# Minibinder variants against a Flavobacterium GNAT family acetyltransferase

The binder covered a largely aromatic surface on its target, a GNAT family acetyltransferase from Flavobacterium. The site comprised the N-terminal helix, a phenylalanine-rich pair of strands with their connecting loop, and a more polar patch bearing an arginine and a histidine. Every structure and binding outcome described here was computed, not measured.

Target sequence: MSIFKYFKMKTIHMYVYHRDTPYVVDLPEPEYAYHIEHNKKGQTTYRIEKEGCTIHESTVYKRLHFLGIINKQGPTIGNCFTHNDYRGHGIYPAMLNLITNKLLVEEQVPEVFVIVDVHNTPSIKGIEKAGFTLYATVKTKRFLFFYLNQEVHYGA

Starting binder, 82 residues: SLKDQKAQIDALKENKNELKDIKKEIEKTKAEPGSRPHILLKDLLATVQWLIDVAENDKIETTDKQIIGAGIRIYIILAALQ

In the starting model, binder helix 1 ran from target R63 and H65, past L144 and F145, to S2 and Y6. Helix 3 lay against target I3, F4, F7, M9, F143, F146 and L148. Each step mutated the incumbent, meaning the best design up to that point. Residues belong to the binder unless identified as the target's.

## D to S at position 21 and I to E at position 22

The S21/E22 form was predicted to grip the target less tightly, so the starting design remained the incumbent. In helix 1, I22 had packed against target Y6 and L144, while D21 only grazed that tyrosine. The variant could not be placed reliably. A carboxylate in a hydrophobic contact was the likelier cost, though neither mutation was tested alone.

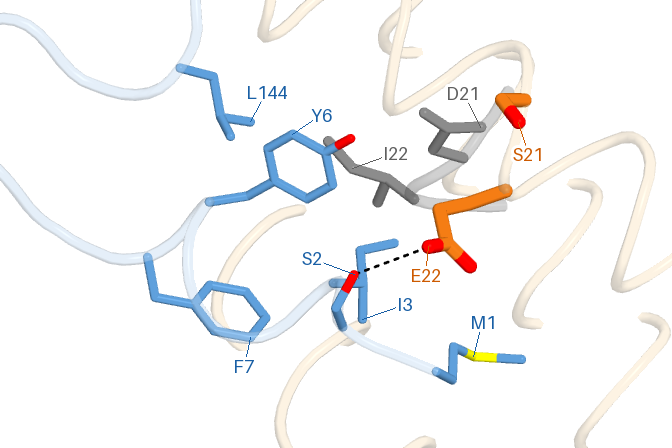
I to E at position 22 and D to S at position 21 near target Y6, F7 and L144, with old side chains gray, new ones orange and target residues blue. Only one of the repeated predictions is pictured each time, with dashes for its possible hydrogen bonds; the text follows the consensus of the predictions, so the two can differ.

## D to E at position 10 and L to R at position 78

The computed verdict on this pair was destabilizing for binding, and it was dropped. D10 had formed a salt bridge with target R63, and L78 in helix 3 had nestled against target I3, F4 and F7. No dependable pose emerged. Glutamate preserves the negative charge, so suspicion fell mainly on arginine, which is costly to bury among nonpolar groups.

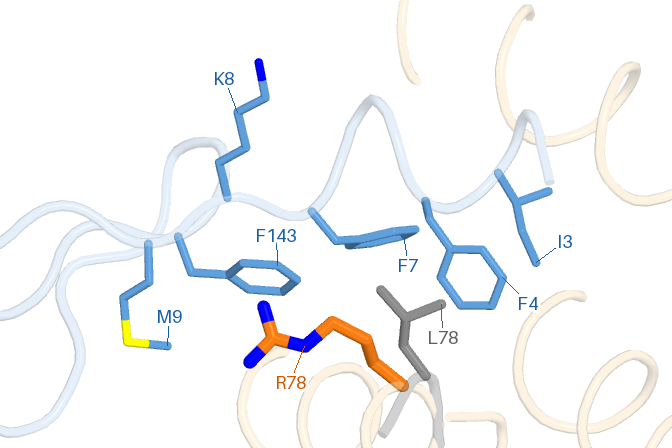
L to R at position 78, overlaid on the incumbent's pose, with target I3, F4 and F7.

## E to W at position 18 and G to I at position 71

The W18/I71 variant was expected to associate less readily than the incumbent and was set aside. E18 had brushed target L144 and F145, and G71 had lain at the margin of target F143 and F146. Both replacements added bulk and may have crowded these residues, but the variant's placement was too uncertain to tell.

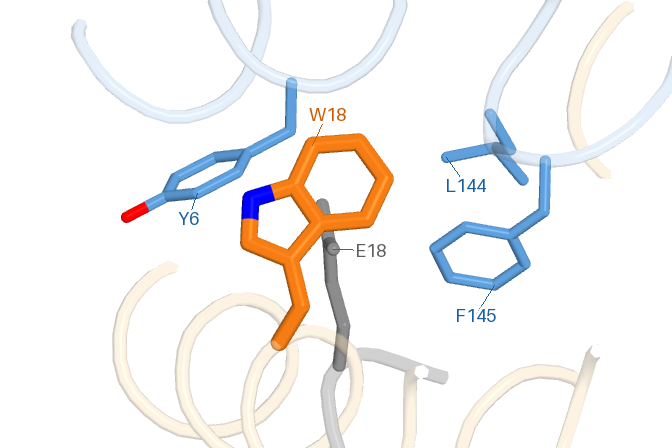
E to W at position 18 beside target Y6, L144 and F145.

## N to M at position 15 and E to T at position 25

The M15/T25 form had a weaker predicted grip and was not kept. In helix 1, N15 had rested on target F145, while E25 hydrogen-bonded to target S2 and leaned on target Y6. The variant lacked a trustworthy pose. Threonine may have been too short to reach the serine, and methionine gave up asparagine's polar amide.

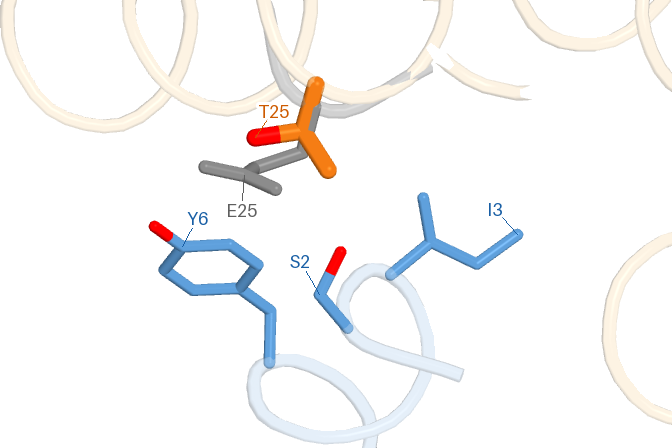
E to T at position 25, superimposed on the incumbent's pose, with target S2, I3 and Y6.

## L to I at position 78

This mutation was computed to be strongly stabilizing for binding, and the variant became the incumbent. L78 had contacted target I3, F4 and F7, whereas I78 kept just the two phenylalanines. Elsewhere, A11 gained packing against target F145. Isoleucine branches closer to the backbone and may have seated helix 3 better against the rings, although the contacts alone did not explain so large a gain.

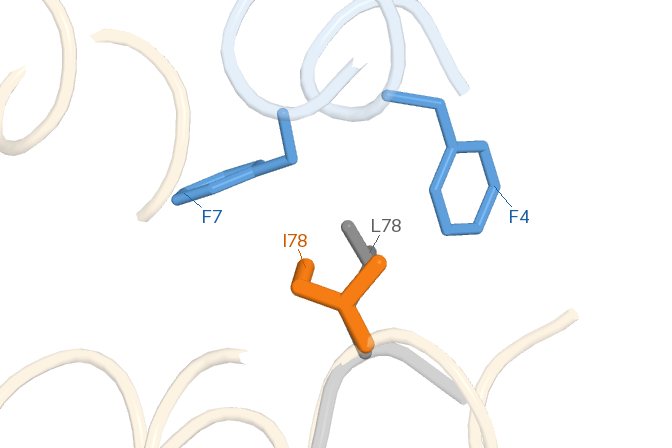
L to I at position 78 beside target F4 and F7, with the old binder laid onto the new pose.

## L to W at position 2

The W2 variant was predicted to associate less readily than the I78 incumbent, which stayed. Neither side chain made a lasting target contact from the binder's N-terminal loop. I74 gained packing with target F143, and Y75 with target M9. However, the hydrogen bonds from the A7 backbone to target H65 and from E25 to target S2 disappeared, as did L51's contact with target F145. The penalty therefore seemed indirect.

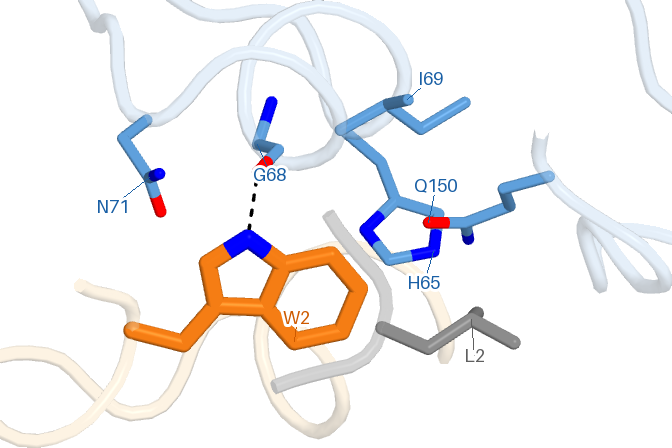
L to W at position 2, with target H65, I69 and Q150 and the old binder laid onto the new pose.

## L to M at position 12 and D to M at position 21

The M12/M21 form was modelled as gripping far less tightly and was discarded. L12 had packed against target F145, while D21 had no regular partner. No convincing complex was obtained. Flexible methionine may have supported the ring less well than branched leucine, but a contribution from position 21 could not be excluded.

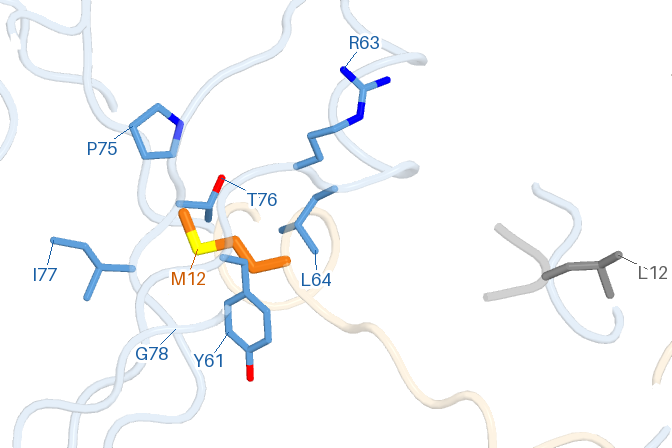
L to M at position 12, overlaid on the incumbent's pose, with target Y61, R63 and L64.

## L to M at position 12 and Q to Y at position 82

The predicted verdict was strongly destabilizing, leaving the incumbent unchanged. L12 had met target F145, and the C-terminal Q82 had met target F4. The new contacts could not be established. A second large loss involving M12 suggested that leucine's shape mattered, though the bulky tyrosine might also have interfered.

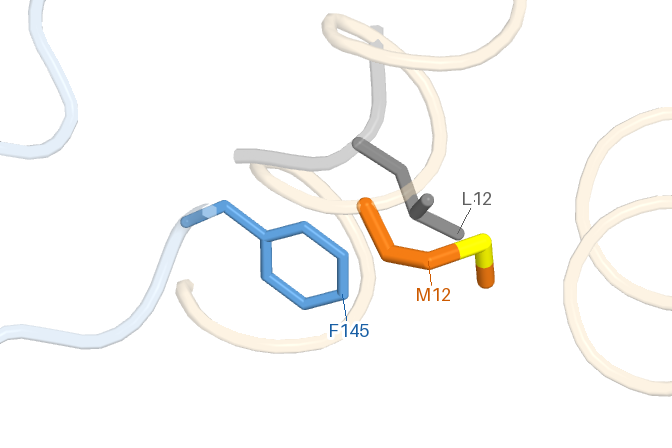
L to M at position 12 with target F145.

## L to E at position 51 and Y to N at position 75

The E51/N75 variant was expected to associate far less readily and was dropped. L51 had reached from helix 2 to target F145, and Y75 from helix 3 to target F143. Both mutations offered polar groups where target rings had enjoyed broad nonpolar contact, a plausible reason why the variant found no settled position.

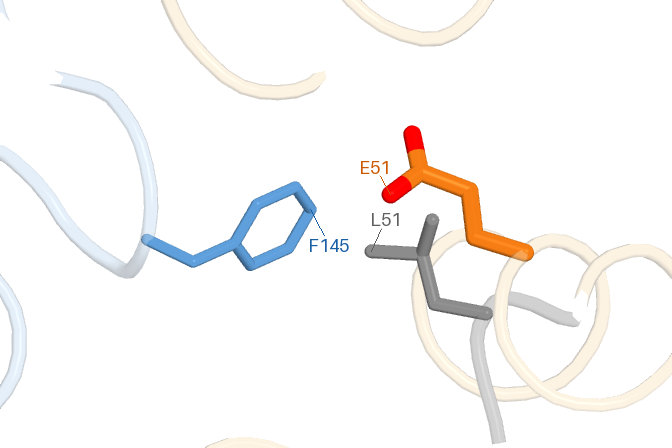
L to E at position 51, superimposed on the incumbent's pose, with target F145.

## L to M at position 41 and I to P at position 68

The M41/P68 form had a much weaker predicted grip and was not retained. L41 had only skimmed target I3, and I68 target F146, so those contacts hardly explained the loss of a reliable pose. Proline lacks the backbone amide hydrogen used in helical bonding and may have disrupted helix 3.

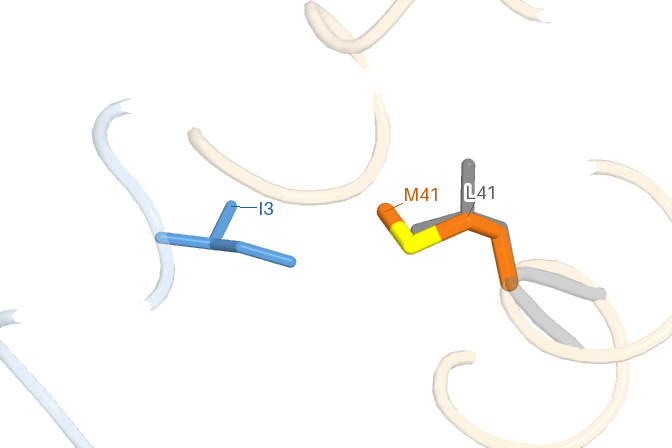
L to M at position 41, overlaid on the incumbent's pose, with target I3.

## N to D at position 17 and Q to A at position 82

This pair was computed to stabilize binding, and both mutations joined I78 in the incumbent. N17 had made only glancing contact with target K41, whereas the similarly sized but negative D17 formed a salt bridge with it. A82 still packed against target F4, suggesting that a methyl group sufficed there. The salt bridge offered a natural explanation, but the two effects were not separated.

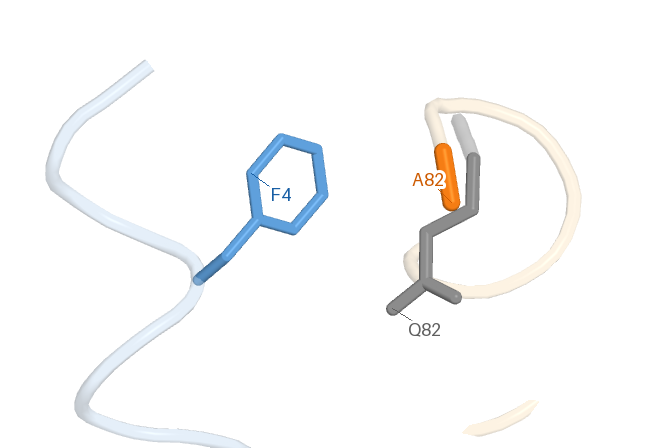
Q to A at position 82 beside target F4.

## Q to E at position 8

The E8 variant was predicted to associate less readily than the new incumbent and was set aside. Q8 had lain against target F146, while E8 instead packed against and hydrogen-bonded to target H65. E14 gained a salt bridge with target R63 but lost its packing with target L64 and its bond to the target H65 backbone. A7 also lost its backbone bond to that histidine, while Y75 picked up target M9. The new contacts apparently did not repay those displaced.

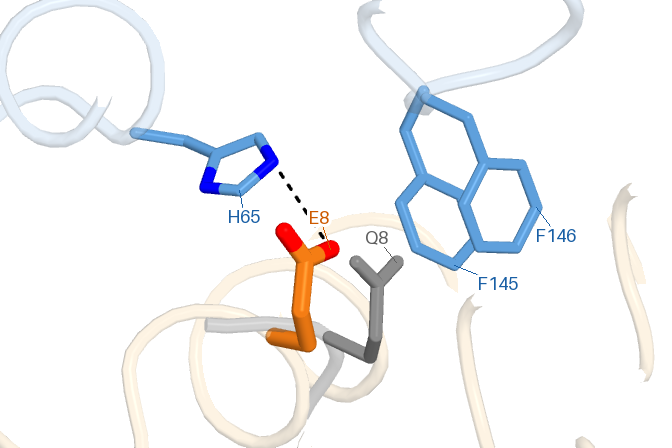
Q to E at position 8 with target H65, F145 and F146.

## E to H at position 18 and A to I at position 82

The H18/I82 form was modelled as holding the target far less tightly, and the incumbent stood. E18 had lightly touched target Y6 and R142, and A82 had sat against target F4. The variant's placement was unresolved. Removing a negative charge near the arginine or adding branched bulk at the terminus could each have hurt.

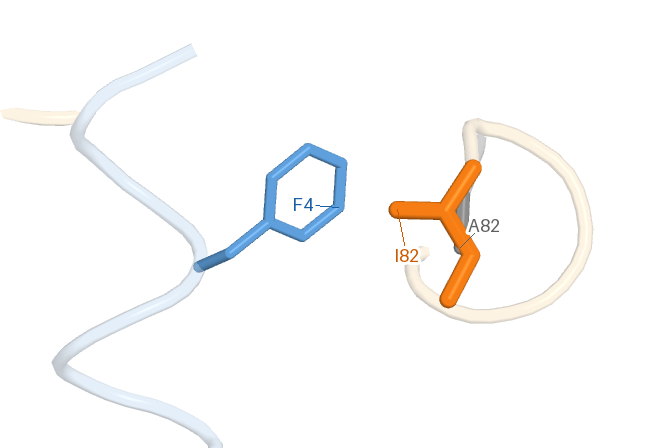
A to I at position 82, superimposed on the incumbent's pose, with target F4.

## I to M at position 68 and G to F at position 71

The computed verdict was strongly destabilizing, and neither mutation was kept. In place of marginal contacts, M68 packed against target F146, and F71 against target L144 and F146. E18 also gained target F145. However, L12 and L51 both lost that ring, and N15 lost its hydrogen bond to target R142. Added bulk on helix 3 may have improved local packing while prying the other helices from their partners.

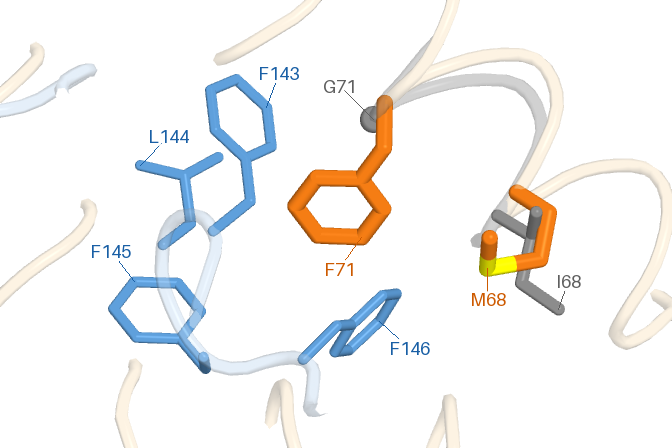
G to F at position 71 and I to M at position 68 beside target F143, L144, F145 and F146.

## Q to F at position 5 and L to V at position 51

The F5/V51 variant was expected to associate much less readily and was discarded. Q5 had no persistent target contact, whereas L51 had supported target F145. The shorter valine may have failed to reach the ring, but without a credible pose or separate variants, F5 could not be cleared.

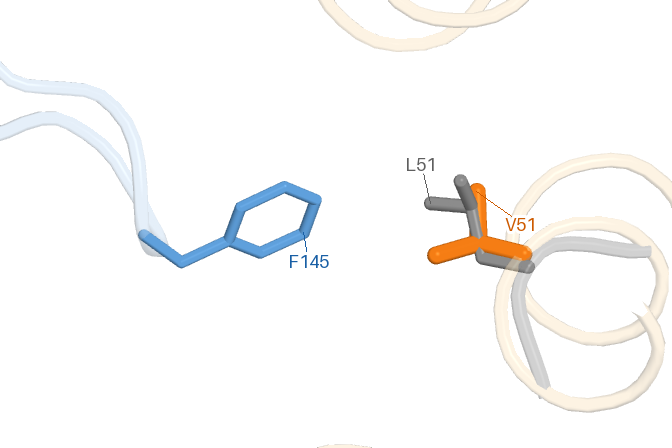
L to V at position 51, overlaid on the incumbent's pose, with target F145.

## L to W at position 2 and A to N at position 7

The W2/N7 form was predicted to grip more tightly and became the incumbent. Where L2 had lacked a stable partner, W2 packed against target F143, F146 and L148, a surface suited to a broad indole ring. N7 only grazed target H65, giving up A7's backbone hydrogen bond. S1 gained a hydrogen bond to target N149, and Q5 packed against target F146 and bonded to the backbone of target Y147.

W2 alone had been unfavorable on an earlier incumbent. N7 may have redirected the loop so that the tryptophan could dock, though D17 and A82 had also arrived in the meantime.

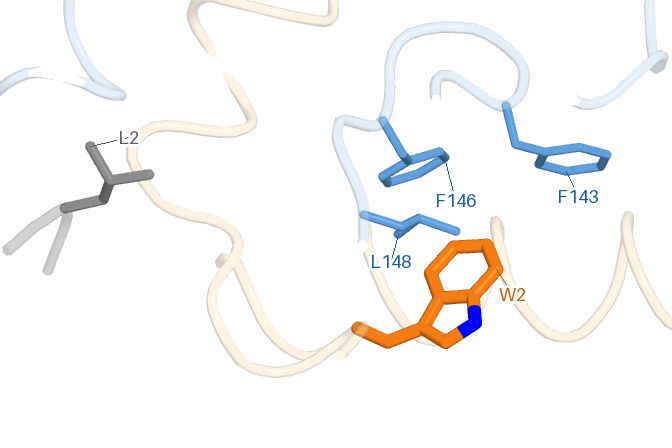
L to W at position 2 beside target F143, F146 and L148, with the old binder laid onto the new pose.

## L to V at position 12 and I to Q at position 74

This pair was computed to be strongly destabilizing and was dropped. L12 had contacted target F145, and I74 had spanned target F7 and F143, linking the two aromatic regions. The variant could not be positioned with confidence. Valine's shorter reach and glutamine's polarity could both have eroded hydrophobic packing.

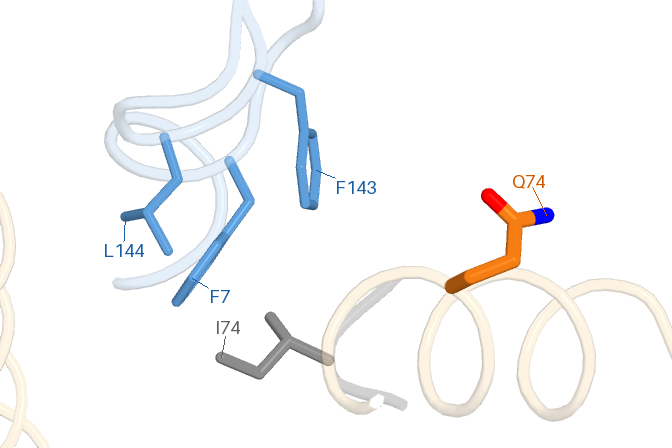
I to Q at position 74, superimposed on the incumbent's pose, with target F7, F143 and L144.

## L to P at position 19

The P19 variant was predicted to associate far less readily than the incumbent and was not kept. L19 had packed against target L144 and F145. P19 retained only the phenylalanine, and the binder adopted a different pose. Proline probably distorted helix 1 as well as removing nonpolar surface.

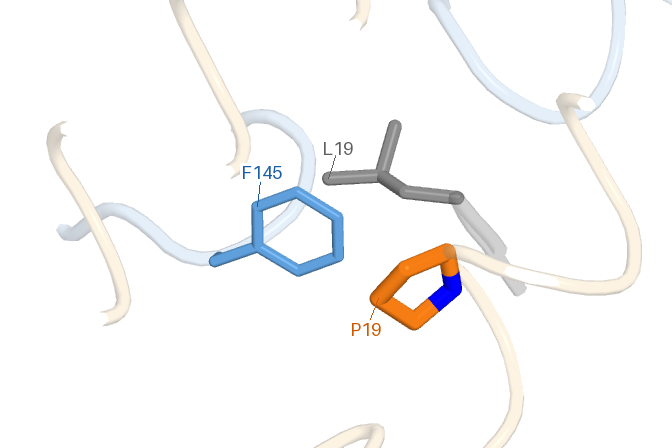
L to P at position 19 near target F145, with the old binder laid onto the new pose.

## The resulting design

The best design overall carried L to W at position 2, A to N at position 7, N to D at position 17, L to I at position 78 and Q to A at position 82. Its predicted binding was far better than the starting design's, and its interface was modelled with confidence.

Final sequence: SWKDQKNQIDALKENKDELKDIKKEIEKTKAEPGSRPHILLKDLLATVQWLIDVAENDKIETTDKQIIGAGIRIYIIIAALA

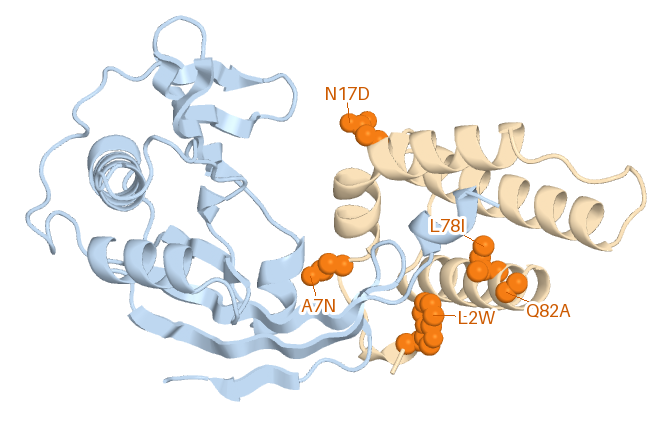
The whole final complex, with the target pale blue, the binder pale orange and side chains that differ from the start as orange spheres.

## What this target wants from a binder

The predictions favored closely fitted hydrophobic side chains around the target's rings. A11, L12, L19, L51 and I67 surrounded target F145, while I74 and Y75 met target F143. I22, L44, I78 and L81 covered the target's N-terminal helix. Isoleucine over leucine at position 78 was the only gain traced to a single mutation.

Around that core, the favored design placed D17 against target K41, with hydrogen bonds from N15 to target R142, E14 to the target H65 backbone and E25 to target S2. Alanine sufficed at position 82, and tryptophan at position 2 was favored only in the design where its loop engaged the target's strands.

The predictions disfavored proline within the helices, charged or polar replacements at positions 22, 51, 74, 75 and 78, substitutes for leucine at positions 12 and 51, and bulk at positions 71 and 82. Most of these cautions came from paired mutations, so each is less certain for an individual position than for the pair tested.